# Mutating an antibody Fv against a bacterial GIY-YIG protein

The target is a bacterial GIY-YIG domain-containing protein: MLPGAVSGAWVVYMVCCRDGTLYTGATNHLERRLATHNRGRGAAYTRARLPVTLVWSEPAVDRSAALRREAALKRLSRAAKLRLVHQASNDPGSN

The starting Fv, with heavy and light chains each numbered sequentially: VH: QITLKESGPTLVKPTQTLTLTCTVSGFELSEYHVHWIRQPPGKALEWLGVIRMFGQKYYNAAFMSRLTITKDNSKNQVVLTMNNMDPVDTATYYCARNDGGISGLPYWGQGTLVTVSS VL: DIQMTQSPSSLSASVGDRVTITCKASQDVYKYLAWYQQKPGKAPKLLIYDATNRYTGVPDRFSGSGYGTDFTFTISSLQPEDIATYFCQQGSGRSDTFGQGTKLEIK

Modelled complex:
Amino acid sequence: MLPGAVSGAWVVYMVCCRDGTLYTGATNHLERRLATHNRGRGAAYTRARLPVTLVWSEPAVDRSAALRREAALKRLSRAAKLRLVHQASNDPGSN
Amino acid sequence: QITLKESGPTLVKPTQTLTLTCTVSGFELSEYHVHWIRQPPGKALEWLGVIRMFGQKYYNAAFMSRLTITKDNSKNQVVLTMNNMDPVDTATYYCARNDGGISGLPYWGQGTLVTVSS
Amino acid sequence: DIQMTQSPSSLSASVGDRVTITCKASQDVYKYLAWYQQKPGKAPKLLIYDATNRYTGVPDRFSGSGYGTDFTFTISSLQPEDIATYFCQQGSGRSDTFGQGTKLEIK
């Protein structure tokens, strides 16, 4: 179960894009935000790389904390992002 | 060196289930998507589906009722299963890998011809 | 699904000729269009990605242009080893879709 399933709680999240890249965002309505991405109404980056799939999330105490964490995660290398995702219970080999 | 290689039966009878294995080397299945594509003799490439690095699967709607893609990251294997084979399914079957951030598939296996006939 | 219509279905040209193949998408694919070369008995080889960029090791006589729905692939000076079938592929839709191919022969 990924953090942010509860509406109204702030989370920082990563989605896996069609082209294999990882996109980082922050929201207080994760399920709605993912649907917005997949309808092509999200960020410019994801609109061209649909569908996107949630692969990681982390709760934040408030919006300000979520935005700071989002900025920090965007600076991570691809390898560091993959390490975060693999350390969660959502290992891609668990099909 | 990045490689993909398709293996499995080359002859299948109508109604049987086809199982093909793509064995990969030189990269981790946990970091890249693997696609299956087929090509009937003399015809266009047909995209069958993809299994993504984190296990999500997307299938061509024309085949999704008969098609399953699975993988085992630790064995470096991606498996295609296609039920209820018919002579029109005779084709060369390829697996291919993406490269993040670009369109298209830069790495392909050599392909395996599967003939469906009595 | 986004349909890709490729023209012509076949063509013959002489060594040294400029060859042009077009691909039209049924809806906007932005820049996410690839071109492949496929020789008989071989897997497709990626030549052009993101409509205009040559993939690693691809000779500079191969080029691509276009954006949105209309795309062009060009061989500036045809060589004997360029006998092949060429395919476009869109990478923006929910399913990857290939054009039907263009068979290129040398006169």

All structures and binding effects here are computed predictions, not measurements.

## Heavy Y58R, light R94K and light S95Y

Q: How do heavy Y58R, light R94K and light S95Y look for binding?

A: Very poor: predicted binding deteriorates sharply, so the starting design remains our baseline. Originally, heavy Y58 rests against target P51 and hydrogen-bonds to target T53, light R94 bonds to target N38's backbone, and light S95 grazes target R18. The candidate cannot be placed reliably, and we cannot blame any single mutation.

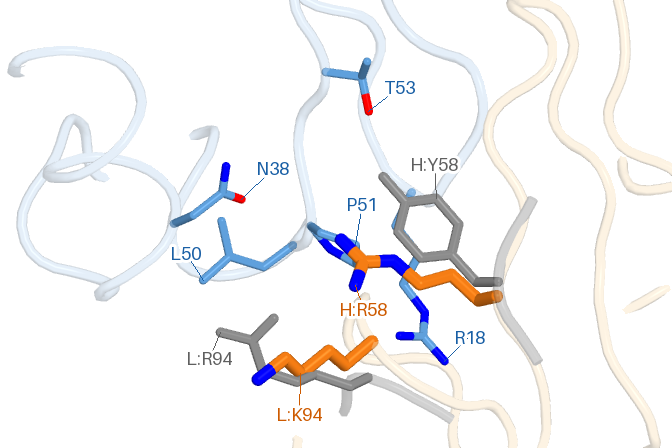
Heavy Y58R and light R94K overlaid on the earlier pose, with old side chains gray, new ones orange, and target R18, N38, P51 and T53 blue. Here and below, any dashes link polar atoms that lie close in one sampled model; the text follows the consensus of the predictions, so the two can differ.

## Light Y32F

Q: Does light Y32F make predicted binding tighter or looser?

A: Neither; it is about the same, and the baseline stays. Both CDR-L1 rings contact target A48, and phenylalanine also reaches target R49. Heavy G101 gains a backbone hydrogen bond with target D19, but light K31 nears the similarly positive R49, perhaps offsetting the gains.

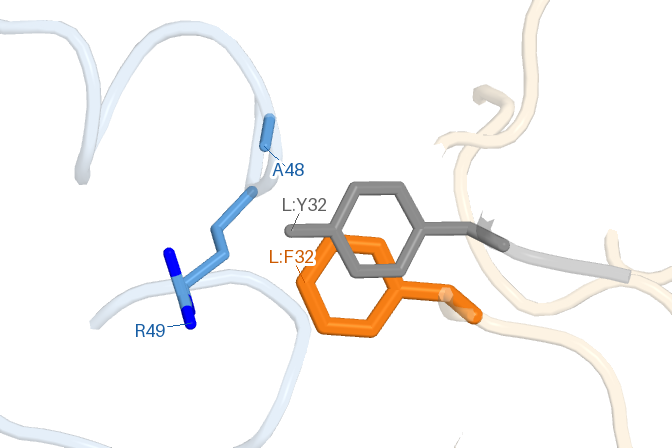
Light Y32F beside target A48 and R49.

## Heavy F54Y, heavy G55Y and light S92V

Q: Good or bad for binding: heavy F54Y, heavy G55Y and light S92V?

A: Very bad, by prediction. In the baseline, heavy F54 nestles among target C16, V55, L82 and V85, heavy G55 has no consistent partner, and light S92 only skims the target. Adding a hydroxyl to that hydrophobic patch might be costly, but three mutations and no dependable structure leave the cause open.

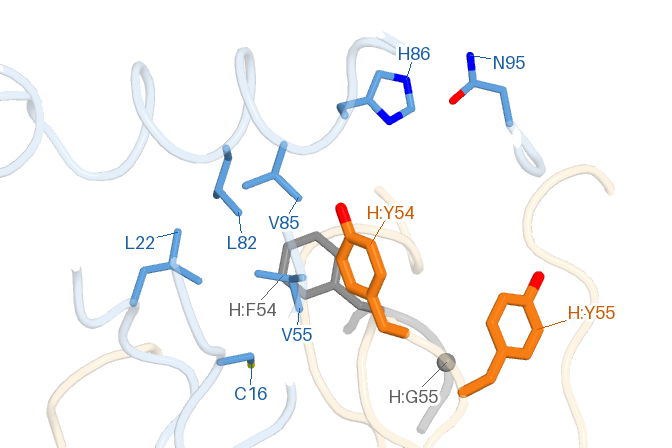
Heavy F54Y and G55Y with target C16, V55, L82 and V85.

## Heavy Q56H

Q: Does heavy Q56H improve complementarity with the target?

A: No, computed binding is essentially unchanged, so glutamine stays. Either polar side chain lies against target T53, suggesting some tolerance at this CDR-H2 position.

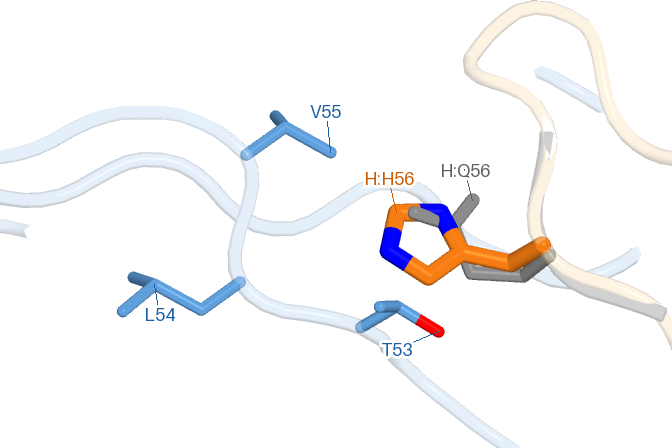
Heavy Q56H near target T53, L54 and V55.

## Light D96E

Q: How does light D96E look for binding?

A: Unremarkable, with predicted binding about level. Glutamate preserves the salt bridge from CDR-L3 to target R18, whose flexible side chain presumably accommodates the extra length. The baseline keeps aspartate.

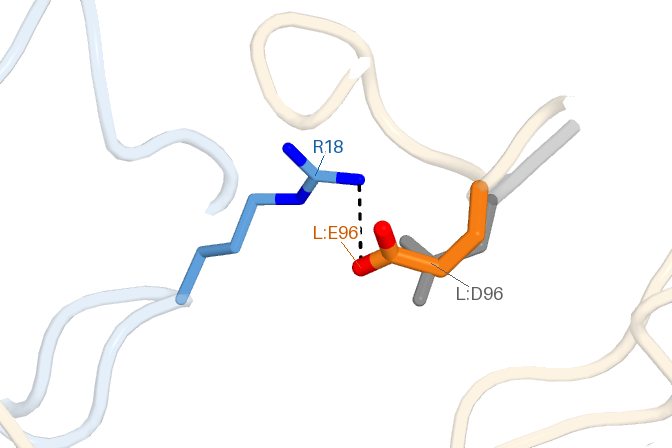
Light D96E beside target R18.

## Light D96G

Q: Would you expect light D96G to bind more tightly or more loosely than the baseline?

A: Far more loosely, according to the prediction, which finds no convincing bound arrangement. Glycine cannot form the salt bridge to target R18 and may also loosen the loop.

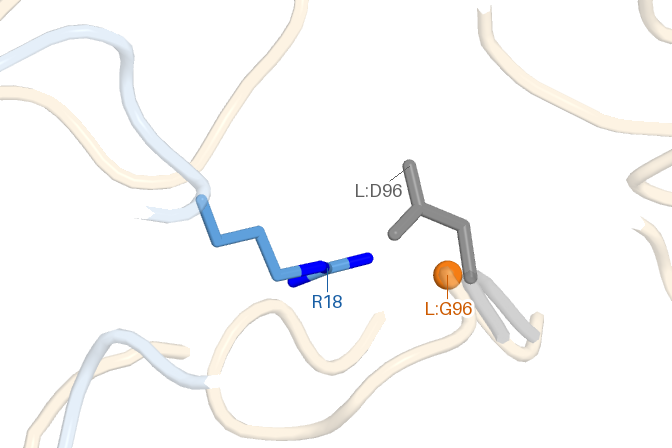
Light D96G with target R18.

## Heavy H33F

Q: Good or bad for binding: heavy H33F?

A: Very bad: modelled binding falls steeply, and the complex becomes uncertain. This CDR-H1 histidine sits against target G20 and hydrogen-bonds to the backbone of target C17, R18 and G20. Phenylalanine offers a ring without the nitrogens those bonds need, a likely reason for the loss.

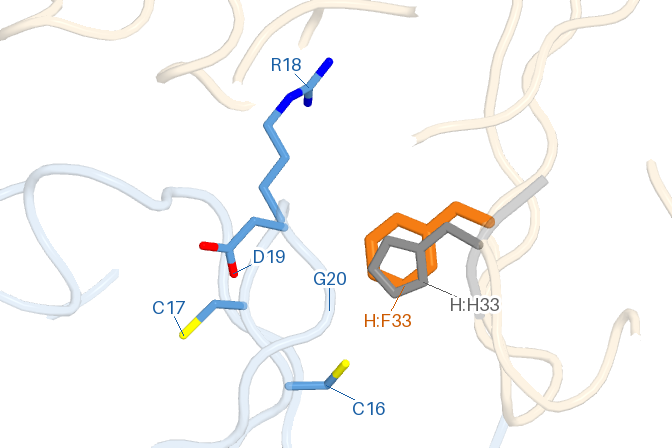
Heavy H33F alongside target C16 through G20.

## Heavy R52W

Q: Does heavy R52W improve the fit at the interface?

A: Yes, predicted binding improves, and this candidate becomes the baseline. The CDR-H2 arginine hydrogen-bonds to the backbone of target C16 and P51 and leans on target R18 and P51. Tryptophan gives up those bonds but covers target C16, C17, R18 and P51. A broad, neutral ring may suit this surface better than another positive charge beside R18, even though heavy F54 loses contact with target L82.

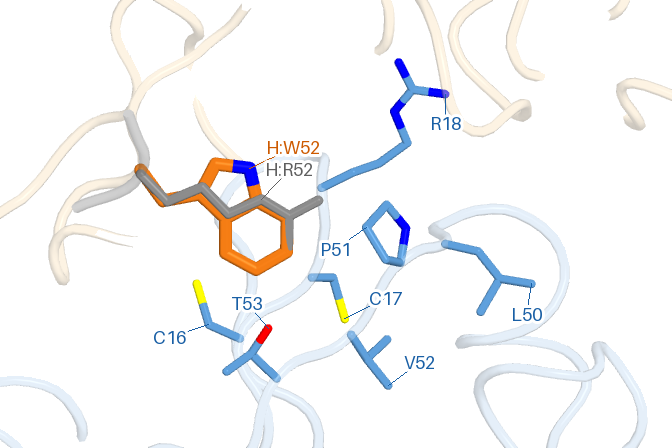
Heavy R52W with target C16, C17, R18 and P51.

## Heavy G100V, light G91S and light G93Y

Q: How do heavy G100V, light G91S and light G93Y look together?

A: Promising: computed binding improves, and all three enter the baseline. In CDR-H3, valine presses against target T21 and R78, where glycine offers little contact. Light S91 and R94 gain backbone hydrogen bonds to target R18, and light Y93 retains one. Heavy F54 regains target L82, while heavy E31 and H33 each lose a hydrogen bond and light Y32 loses some packing. Replacing glycines may fill space and steady the loops, but no mutation earns individual credit.

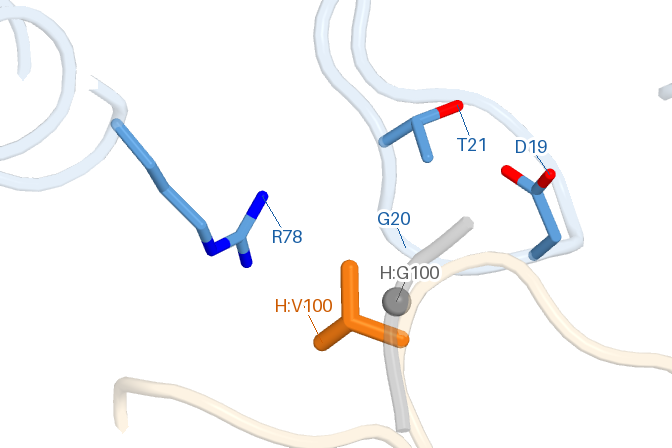
Heavy G100V near target D19, G20, T21 and R78.

## Light D96W

Q: Is light D96W predicted to bind more tightly or more loosely?

A: More loosely, unfortunately. Tryptophan merely brushes target R18, the salt bridge disappears, and light-chain contacts with target N38, A48 and R49 are lost. Alongside the glutamate and glycine candidates, this suggests that negative charge matters here.

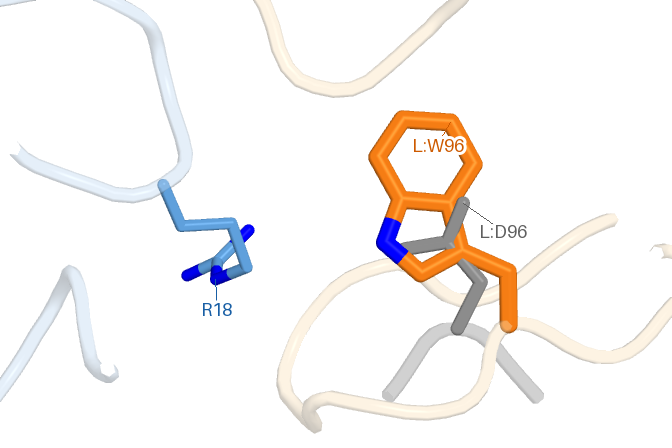
Light D96W beside target R18.

## Heavy Y58V

Q: Good or bad for binding: heavy Y58V?

A: Bad, as modelled. The CDR-H2 tyrosine lies against target P51, which valine hardly reaches. Aromatic rings pair well with proline, and valine is probably too short to substitute.

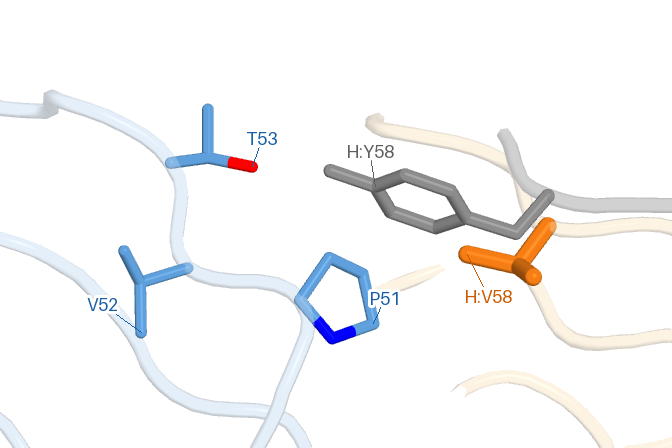
Heavy Y58V with target P51, V52 and T53.

## Heavy G101M

Q: Does heavy G101M improve complementarity?

A: No, predicted binding worsens. The backbone hydrogen bond with target D19 survives, methionine adds contact with target T21, and heavy E31 regains its backbone bond to target R78. These contacts do not explain the decline.

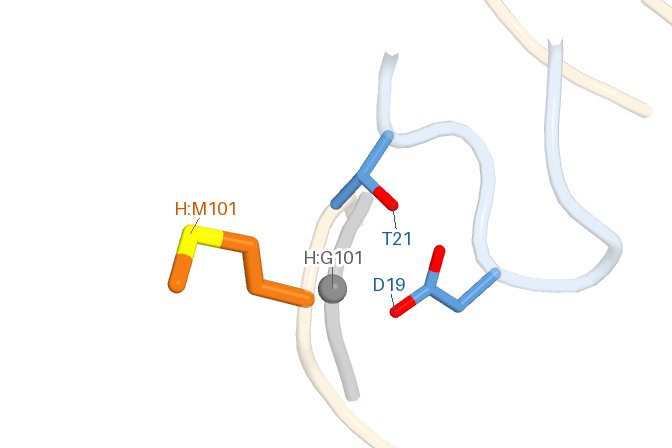
Heavy G101M near target D19 and T21.

## Heavy G101I

Q: How does heavy G101I look for binding?

A: Very poor; computed binding deteriorates greatly, leaving no trustworthy structure. Since methionine also loses, CDR-H3 may need glycine's small size or backbone freedom beside target D19, with branched isoleucine especially awkward.

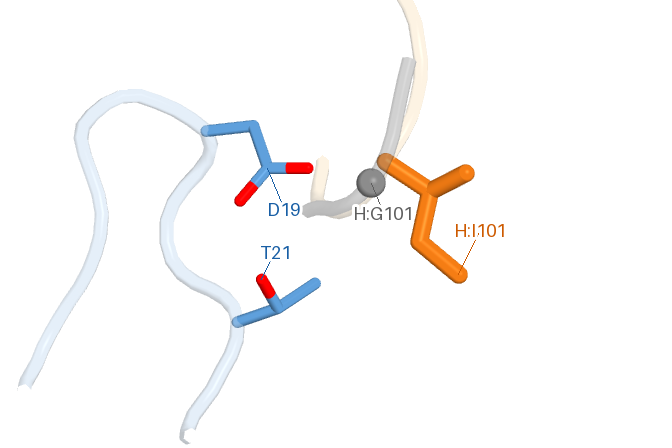
Heavy G101I with target D19 and T21.

## Heavy H33E

Q: Would you tell me whether heavy H33E tightens or loosens predicted binding?

A: It loosens it drastically, and no reliable placement emerges. The baseline histidine hydrogen-bonds to the backbone of target C17 and R18. Charged glutamate, like phenylalanine, has no side-chain donor, which may explain both losses.

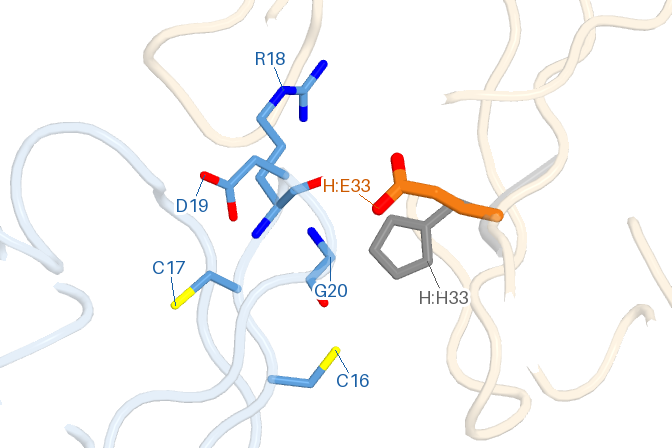
Heavy H33E overlaid on the earlier pose, beside target C16 through G20.

## Heavy V100L, light Y93H and light S95N

Q: Good or bad for binding: heavy V100L, light Y93H and light S95N?

A: Bad, by prediction. Leucine keeps target R78 but trades target T21 for G20, whose backbone again bonds to heavy H33. Light H93 retains the backbone bond to target R18, and light N95 still only grazes that residue. Losing T21 could matter, but this candidate does not isolate it.

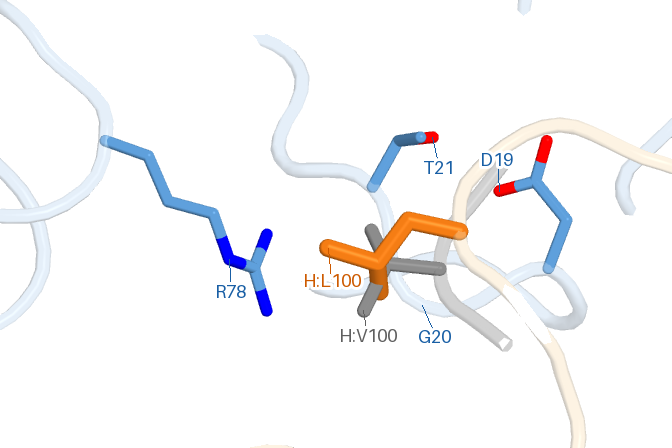
Heavy V100L among target D19, G20, T21 and R78.

## Light Y32M

Q: Does light Y32M improve complementarity with the target?

A: Yes, modelled binding improves, and methionine joins the baseline. Tyrosine contacts target A48 and, in this background, hydrogen-bonds to target R49; methionine fits against both. Light Y30 also gains contact with target R47, and light S92 forms hydrogen bonds to the backbone of target A48 and L50. Phenylalanine touches the same pair without benefit in an earlier background, so methionine's flexibility may help by letting neighbors settle closer.

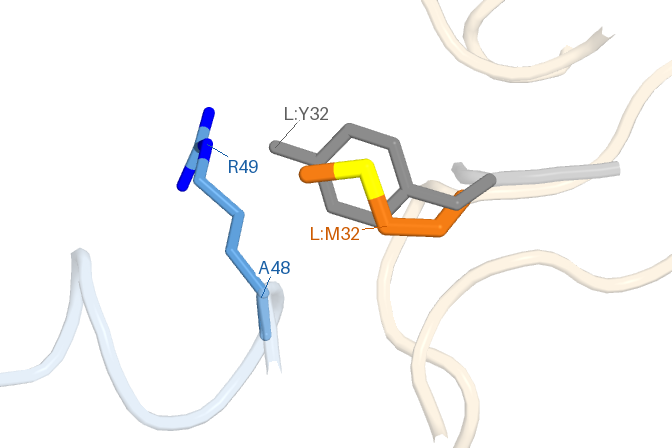
Light Y32M beside target A48 and R49.

## Heavy N98E

Q: How does heavy N98E look for binding?

A: Poor; predicted binding deteriorates, so asparagine stays. This CDR-H3 position exchanges a hydrogen bond to target D19's backbone for a salt bridge with target R18, while light S91 and R94 lose their backbone bonds to that arginine. The new charge may draw R18 away from its existing partners.

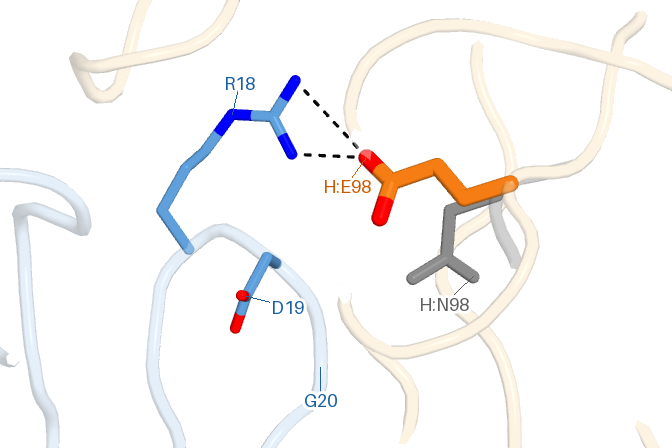
Heavy N98E with target R18, D19 and G20.

## The final design

The best design carries heavy R52W and G100V with light Y32M, G91S and G93Y: VH: QITLKESGPTLVKPTQTLTLTCTVSGFELSEYHVHWIRQPPGKALEWLGVIWMFGQKYYNAAFMSRLTITKDNSKNQVVLTMNNMDPVDTATYYCARNDVGISGLPYWGQGTLVTVSS VL: DIQMTQSPSSLSASVGDRVTITCKASQDVYKMLAWYQQKPGKAPKLLIYDATNRYTGVPDRFSGSGYGTDFTFTISSLQPEDIATYFCQQSSYRSDTFGQGTKLEIK

It is predicted to bind far better than the start, with a confidently modelled interface.

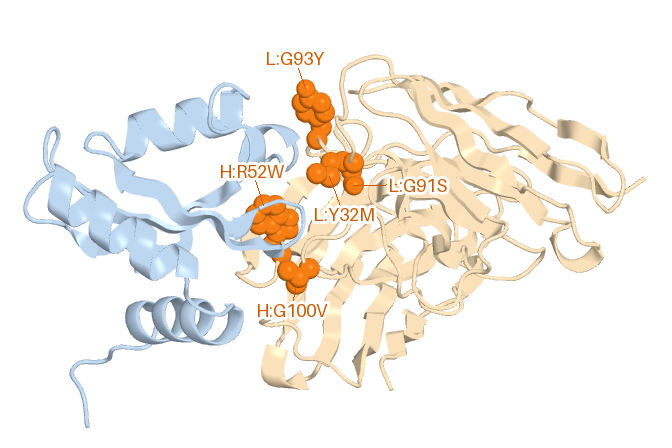
The final complex, with the target pale blue, the binder pale orange and the mutated side chains as orange spheres.

## What does this target want?

The predictions favor surrounding target R18 with an acidic side chain at light 96 and backbone hydrogen bonds from light 91, 93 and 94. Along the target backbone from C17 to G20, they prefer histidine at heavy 33, asparagine at heavy 98 and glycine at heavy 101.

Around this polar center, they favor aromatic packing: heavy W52 and Y58 meet target P51, and heavy F54 occupies the hydrophobic patch around target V55. Flexible light M32 suits target A48 and R49. Heavy V100 fits against target T21 and R78, though its support comes only from combined mutations.

They argue against removing the charge at light 96, losing the donor at heavy 33, shrinking heavy 58, enlarging heavy 101 or adding a competing acid at heavy 98.